# Designing a minibinder against a HigA family antidote protein

The target, an addiction module antidote protein of the HigA family, poses a problem of mixed chemistry. Its site sets acidic side chains and exposed backbone beside aromatic and aliphatic groups, so a binder must cover nonpolar surface without stranding polar groups away from water. All structures and outcomes here are computational predictions, untested by experiment.

Target sequence: MKKKLHPVHPGEVLWEEFLKPMGISQNRLAVNIGVPPRRINEIVLGKRGITADTALRLAKFFGASAEFWLGLQSQYDLDVTAEELGERLEQEVRAYANAV

Starting 72-residue minibinder: MTREERFESSLISSYRNGKLEDDKYDRLMRLFISAVSTNDPEQLEIQLEGLEMILRPIVERKAAKDAAARNQ

Structure prediction before any mutation:
């Protein structure tokens, strides 16, 4: 039986899969990557997305690619928006290949 | 096996063997589902690389603990 899995904000990934397991505080991360601590806090709380600037800084610090972090953000945005749209996307938009 | 199939198998196996808590398994599985849903091979590779980076230390820590337990 499939369990419904909710979209994962990149801030949840940052907190749960990087900061917490490594014992790194949000403030320590902010200092080390040269951003205001409020930016990190808002990202972790899901109130702020990851921009290219932040993605580059996180990639340099942790060793994952900036494209990974940006991909997490775009996947989250798509997942949330697709859920909001539901059947409306299919109902309102006709694919170009079928639009003739 | 493809890279995505190997990752999924490793994730499921890690969960079944007690290496992952429920919430961590759910999170990694959801991220994997999102990555394969893009239908973009380059983005999929990028995402799998990051997910493997997250999962590998968990698996390695468990293997080290099992080896230490056997030396008791």
């Amino acid at each position: 039986m499939k369990k419904k899995l909710h979209p994962v904000h990149p801030g949840e990934v940052l907190w749960e899969e990087f900061l917490k397991p490594m014992g790194i505080s949000q403030n320590r991360l902010a200092v080390n990557i040269g951003v205001p601590p409020r930016r990190i806090n808002e990202i972790v709380l899901g109130k702020r997305g990851i921009t290219a600037d932040t993605a580059l800084r996180l990639a340099k610090f942790f060793g994952a690619s900036a494209e990974f972090w940006l991909g997490l953000q775009s996947q989250y945005d798509l997942d949330v928006t697709a859920e909001e749209l539901g059947e409306r996307l299919e109902q309102e938009v006709r694919a170009y290949a079928n639009a003739v | 096996m493809t890279r995505e199939e190997r990752f999924e198998s490793s994730l499921i196996s890690s969960y079944r063997n007690g290496k992952l808590e429920d919430d961590k398994y759910d999170r990694l599985m959801r991220l994997f589902i999102s990555a394969v849903s893009t239908n973009d091979p380059e983005q999929l590779e990028i995402q799998l690389e990051g997910l493997e980076m997250i999962l590998r230390p968990i698996v390695e820590r468990k293997a080290a603990k099992d080896a230490a337990a056997r030396n008791q």

The binder's second helix lies along the target's Leu5 to Val8 loop, its acidic Glu12, Glu16 and Glu17, and its Gln75 and Asp79. The third helix faces target Phe18, Phe68 and Gly71. Each round applies substitutions to the incumbent, the best design so far.

Round 1. G50M ranks far worse than the starting design. Binder Gly50, in the third helix, only grazes target Phe68, whereas methionine reaches Phe18, Ala64 and Phe68. Meanwhile, the binder's Asp26 and Met29 lose touch with target Leu5. The added bulk may shift the binder rather than fill a cavity.

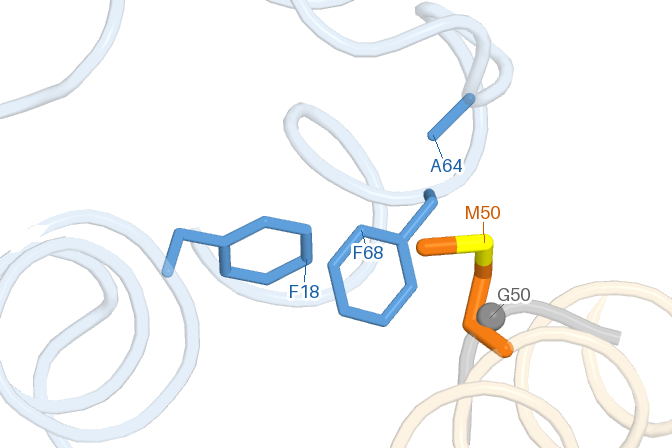
G50M beside target Phe18, Ala64 and Phe68, with the old side chain gray, the new one orange and target residues blue. Dashes in these pictures mark polar contacts in a single prediction; only those that persist from model to model count as bonds in the text.

Round 2. G50K also comes out far behind in the prediction. The lysine has no reliably modelled position. Both replacements suggest that there is little room opposite target Phe68, and lysine would also bring charge to a nonpolar patch.

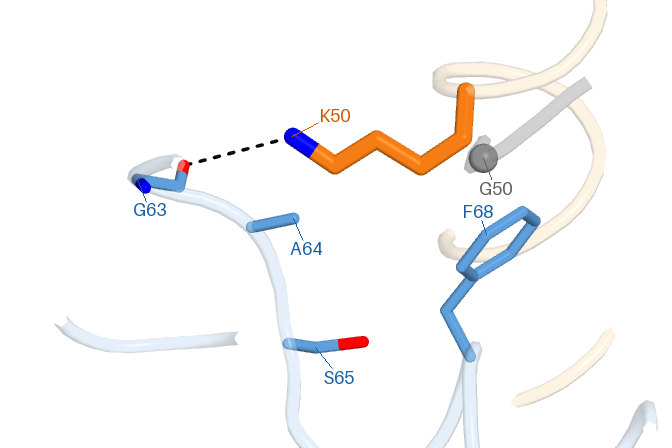
G50K with target Gly63, Ala64, Ser65 and Phe68.

Round 3. Q43R/G50N/I54K is predicted to diminish binding sharply. The variant's placement is uncertain, and these third-helix changes cannot be separated. Plausible costs are crowding at position 50 and putting a charge in place of binder Ile54, which rests against target Glu17 and Phe18.

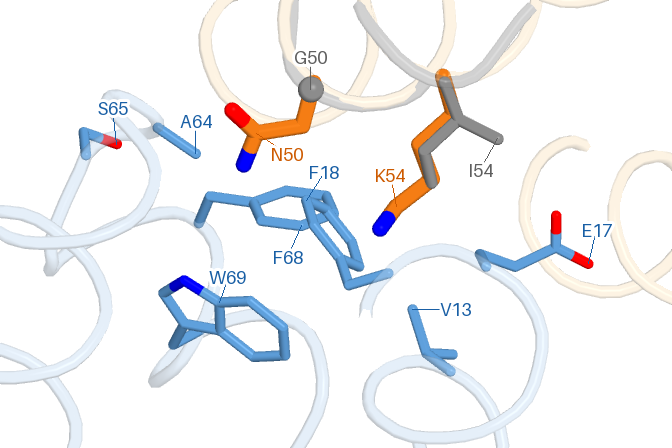
I54K and G50N overlaid on the earlier design's pose, near target Glu17, Phe18 and Phe68.

Round 4. A35K ranks far worse. In the second helix, binder Ala35 just brushes target Gln75, while lysine hydrogen-bonds to the Gly71 backbone. However, binder Met29 loses target Leu5, and binder Arg30 loses its His6 contact and Leu5 backbone bond. Accommodating the longer side chain may disturb the helix.

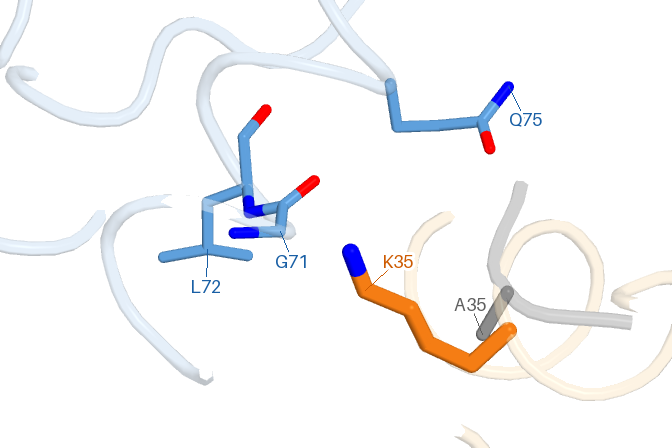
A35K with target Gly71, Leu72 and Gln75.

Round 5. D26W leaves the ranking about level. Tryptophan keeps this second-helix position against target Leu5 but gives up aspartate's salt bridge to Lys3. That bridge appears dispensable, or is offset by new contacts such as binder Thr38 against target Gln75. The starting design stays.

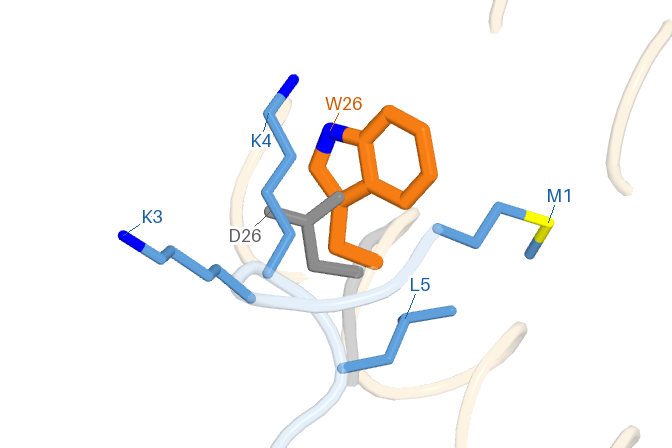
D26W with target Lys3, Lys4 and Leu5.

Round 6. With Q47Y, predicted binding drops steeply. Binder Gln47, in the third helix, hydrogen-bonds to the target's Phe68 backbone and lies against Phe68, Gly71 and Gln75. Tyrosine engages only Gly71, bonding to its backbone, and several binder contacts with target Leu5 disappear. The rigid ring probably fits this space poorly.

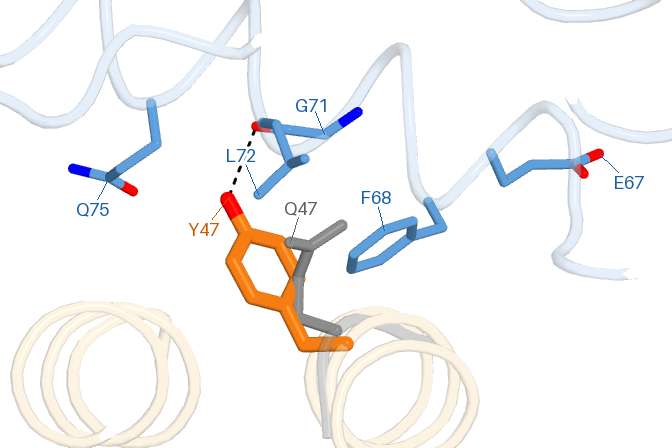
Q47Y with target Phe68, Gly71 and Gln75.

Round 7. P57A comes out ahead in the prediction and becomes the incumbent. Neither residue steadily touches the target, but removing a proline may regularize the third helix. Binder Arg61 now meets target Pro21, and binder Lys24 bonds to the Glu16 backbone. Several contacts with target Leu5 vanish here too, so their loss alone is unlikely to explain the earlier setbacks.

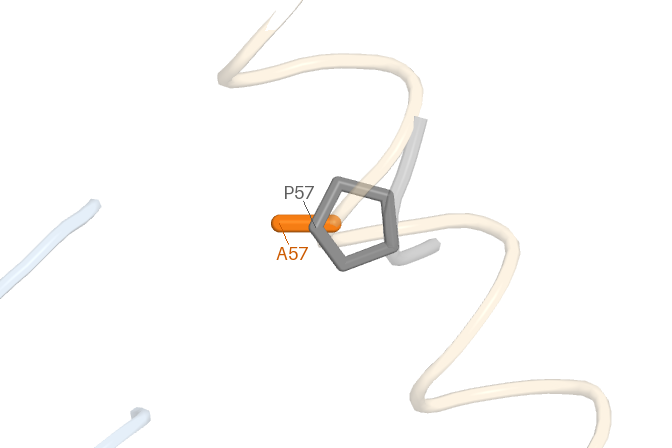
P57A, with no target residue close enough to draw.

Round 8. R27H/M53L/I54W ranks far below the new incumbent. No dependable pose emerges. The variant replaces binder Arg27, which forms salt bridges with target Glu12 and Glu17, and alters Met53 and Ile54, both against target Phe18. Lost charge pairing or tryptophan's bulk could be responsible.

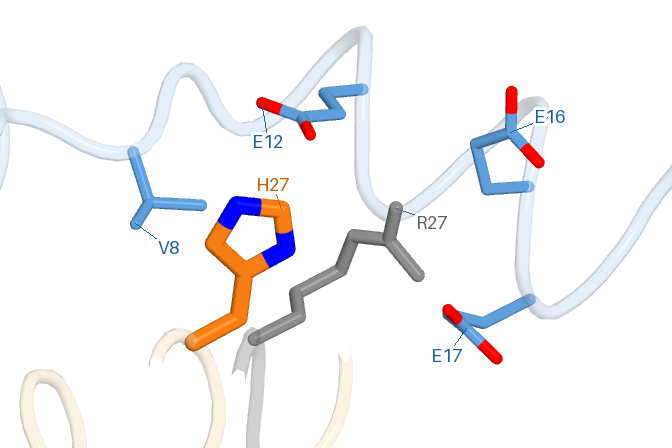
R27H with target Val8, Glu12, Glu16 and Glu17.

Round 9. R27N/R30L/I54R is predicted to weaken binding greatly. Again the placement is unresolved. Besides the Arg27 salt bridges, the binder gives up the Arg30 side chain that bonds to the target's His6 backbone, and it puts charge near target Phe18 and Phe68. Any of these might be costly.

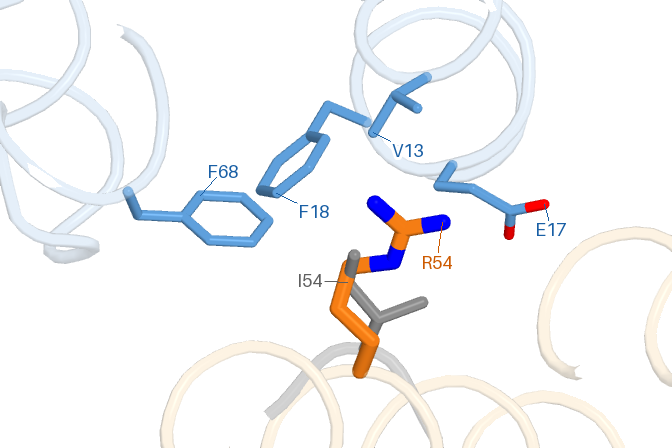
I54R overlaid on the earlier design's pose, near target Glu17, Phe18 and Phe68.

Round 10. K24R/R27A/L51F falls far behind in the prediction. Binder Arg24 pairs with target Glu16 and Glu17, and binder Phe51 improves on leucine's marginal reach by meeting Phe68 and Leu72. Ala27, however, keeps only faint contact with target Val8 and Glu12. Losing arginine's bridges and packing is a likely cost, though this round does not isolate it.

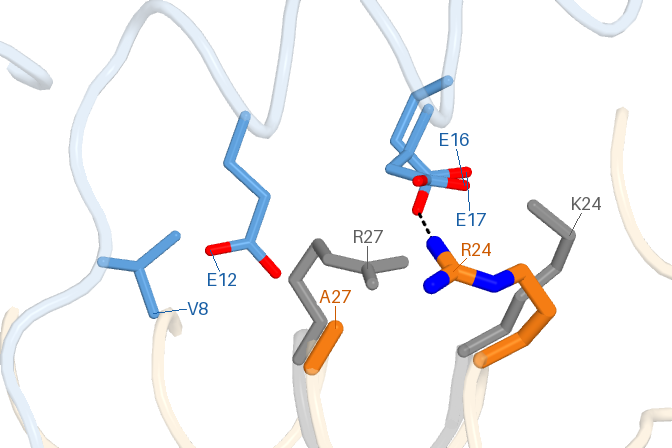
R27A and K24R with target Val8, Glu12, Glu16 and Glu17.

Round 11. I46H/L51E/M53F ranks worse. In the third helix, His46 keeps isoleucine's contact with target Glu67 but loses Phe68, and Phe53 keeps methionine's contact with Phe18 but loses Ala64. Binder Glu51 places a carboxylate near target Phe68. Together they may cover this nonpolar patch less well.

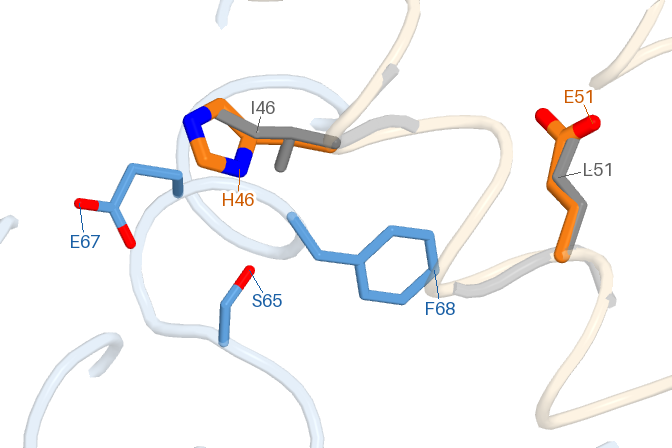
I46H and L51E with target Ser65, Glu67 and Phe68.

Round 12. S37K/Q43L/Q47L is predicted to boost binding, and all three substitutions are carried forward. Binder Ser37 had no stable partner, whereas Lys37 forms a salt bridge with target Asp79. Leu47 trades glutamine's Phe68 contact for Leu72 while keeping Gly71. Leu43 gives up a bond to the target's Glu67 backbone and skims Gly71, Ser74 and Gln75. Charge pairing and nonpolar contact may both help, but their shares are unknown.

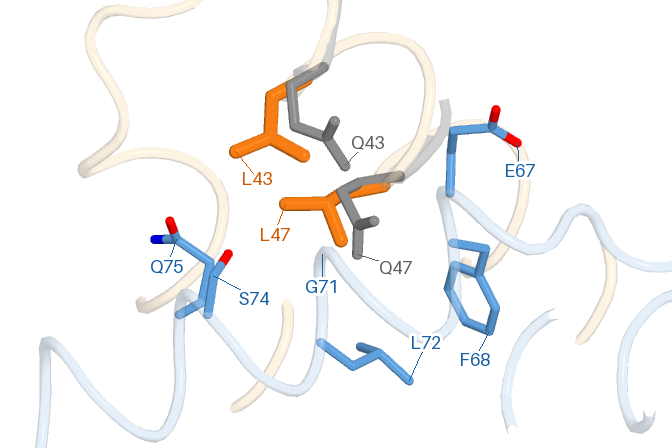
Q47L and Q43L with target Glu67, Phe68, Gly71, Leu72 and Gln75.

Round 13. K24R/L31F/R61K ranks far worse than this incumbent. Binder Phe31 meets target Phe68 and Leu72, abandoning leucine's partners Val8 and Val13. Arg24 keeps the salt bridge to target Glu17 but loses the Glu16 backbone bond, and Lys61 bonds to the Pro21 backbone instead of resting against that residue. The bridge from binder Lys37 to target Asp79 also breaks, suggesting a shifted second helix.

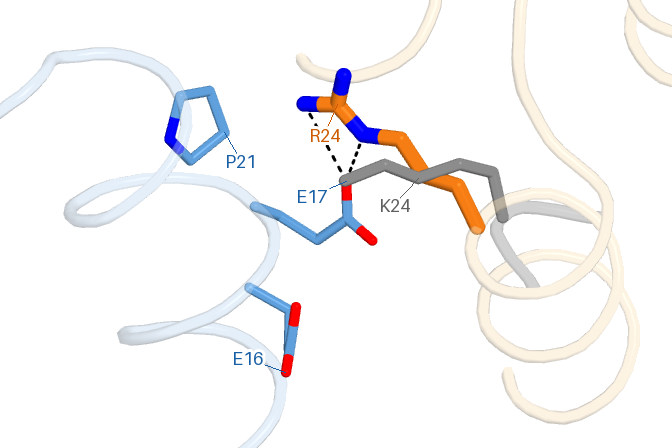
K24R with target Glu16, Glu17 and Pro21.

Round 14. R30V/A35Y/G50E comes out far behind in the prediction. Its pose is too uncertain to interpret. Valine cannot reproduce binder Arg30's bond to the target's His6 backbone or its bridge to Glu12. Positions 35 and 50 have also each fared poorly when enlarged alone, so several causes are plausible.

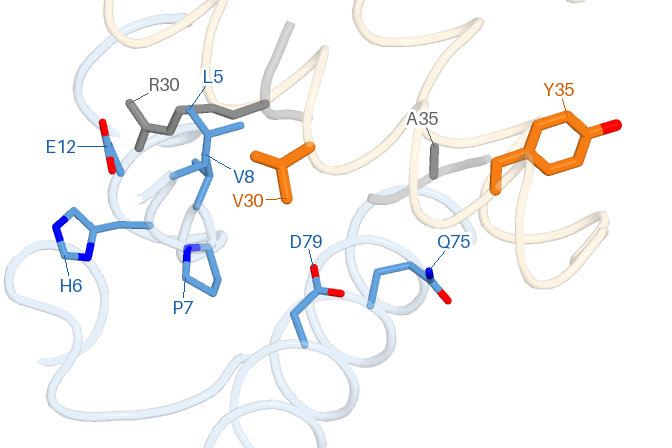
R30V and A35Y overlaid on the earlier design's pose, near target His6, Val8, Glu12 and Gln75.

Round 15. R27H alone is predicted to diminish binding. Histidine still touches target Val8 and hydrogen-bonds to Glu12 and Glu17, but arginine's salt bridges are gone. Because histidine is mostly neutral, this suggests that the acidic cluster rewards a full positive charge.

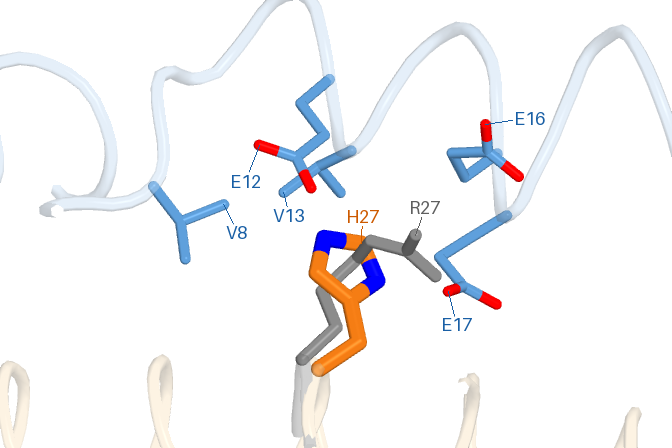
R27H with target Val8, Glu12, Val13, Glu16 and Glu17.

Round 16. K24L ranks worse. Binder Lys24, in the second helix, bridges to target Glu17 and bonds to the Glu16 backbone, whereas leucine scarcely reaches Glu17. A new bridge from binder Arg27 to target Glu16 apparently cannot compensate.

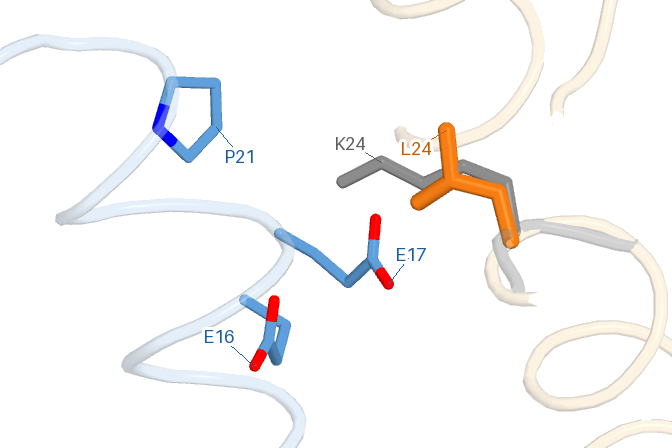
K24L with target Glu16, Glu17 and Pro21.

Round 17. I46H alone makes no appreciable difference to the prediction, so Ile46 stays. Histidine again keeps target Glu67 and loses Phe68. This tolerance points toward L51E or M53F as the cost in round 11, although the incumbent has changed since then.

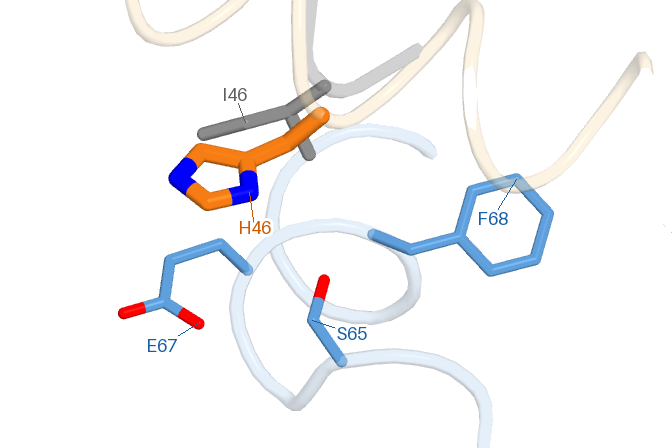
I46H with target Ser65, Glu67 and Phe68.

The best design is the one from round 12, carrying S37K/Q43L/Q47L/P57A. It ranks far better than the start, and its interface is predicted with confidence.

Final sequence: MTREERFESSLISSYRNGKLEDDKYDRLMRLFISAVKTNDPELLEILLEGLEMILRAIVERKAAKDAAARNQ

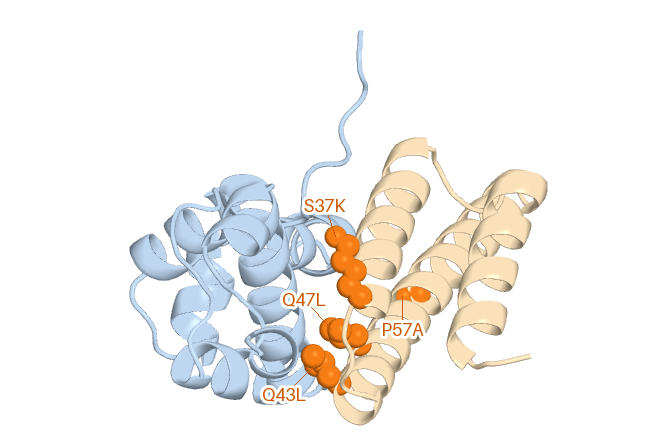
The final complex, with the target pale blue, the binder pale orange and side chains that differ from the start as orange spheres.

The predictions favor long, positively charged side chains facing this target's acidic groups. Single substitutions support binder Arg27 against target Glu12 and Glu17, and Lys24 against Glu17. Binder Arg30, which engages target Glu12 and the His6 backbone, and Lys37, which pairs with Asp79, fit the same pattern but are tested only in combinations.

On the nonpolar surface, the predictions favor moderate aliphatic side chains: binder Leu31 against target Val8 and Val13, Leu47 against Gly71 and Leu72, and Ile54 against Phe18 and Phe68. This evidence also comes from grouped substitutions. Alanine is preferred to proline at binder position 57, while positions 26 and 46 tolerate the replacements tried.

The changes to avoid, by these predictions, are enlarging binder Gly50 or Ala35, placing tyrosine at 47, removing the charge at 24 or 27 and, less certainly, putting charge or bulk at 54.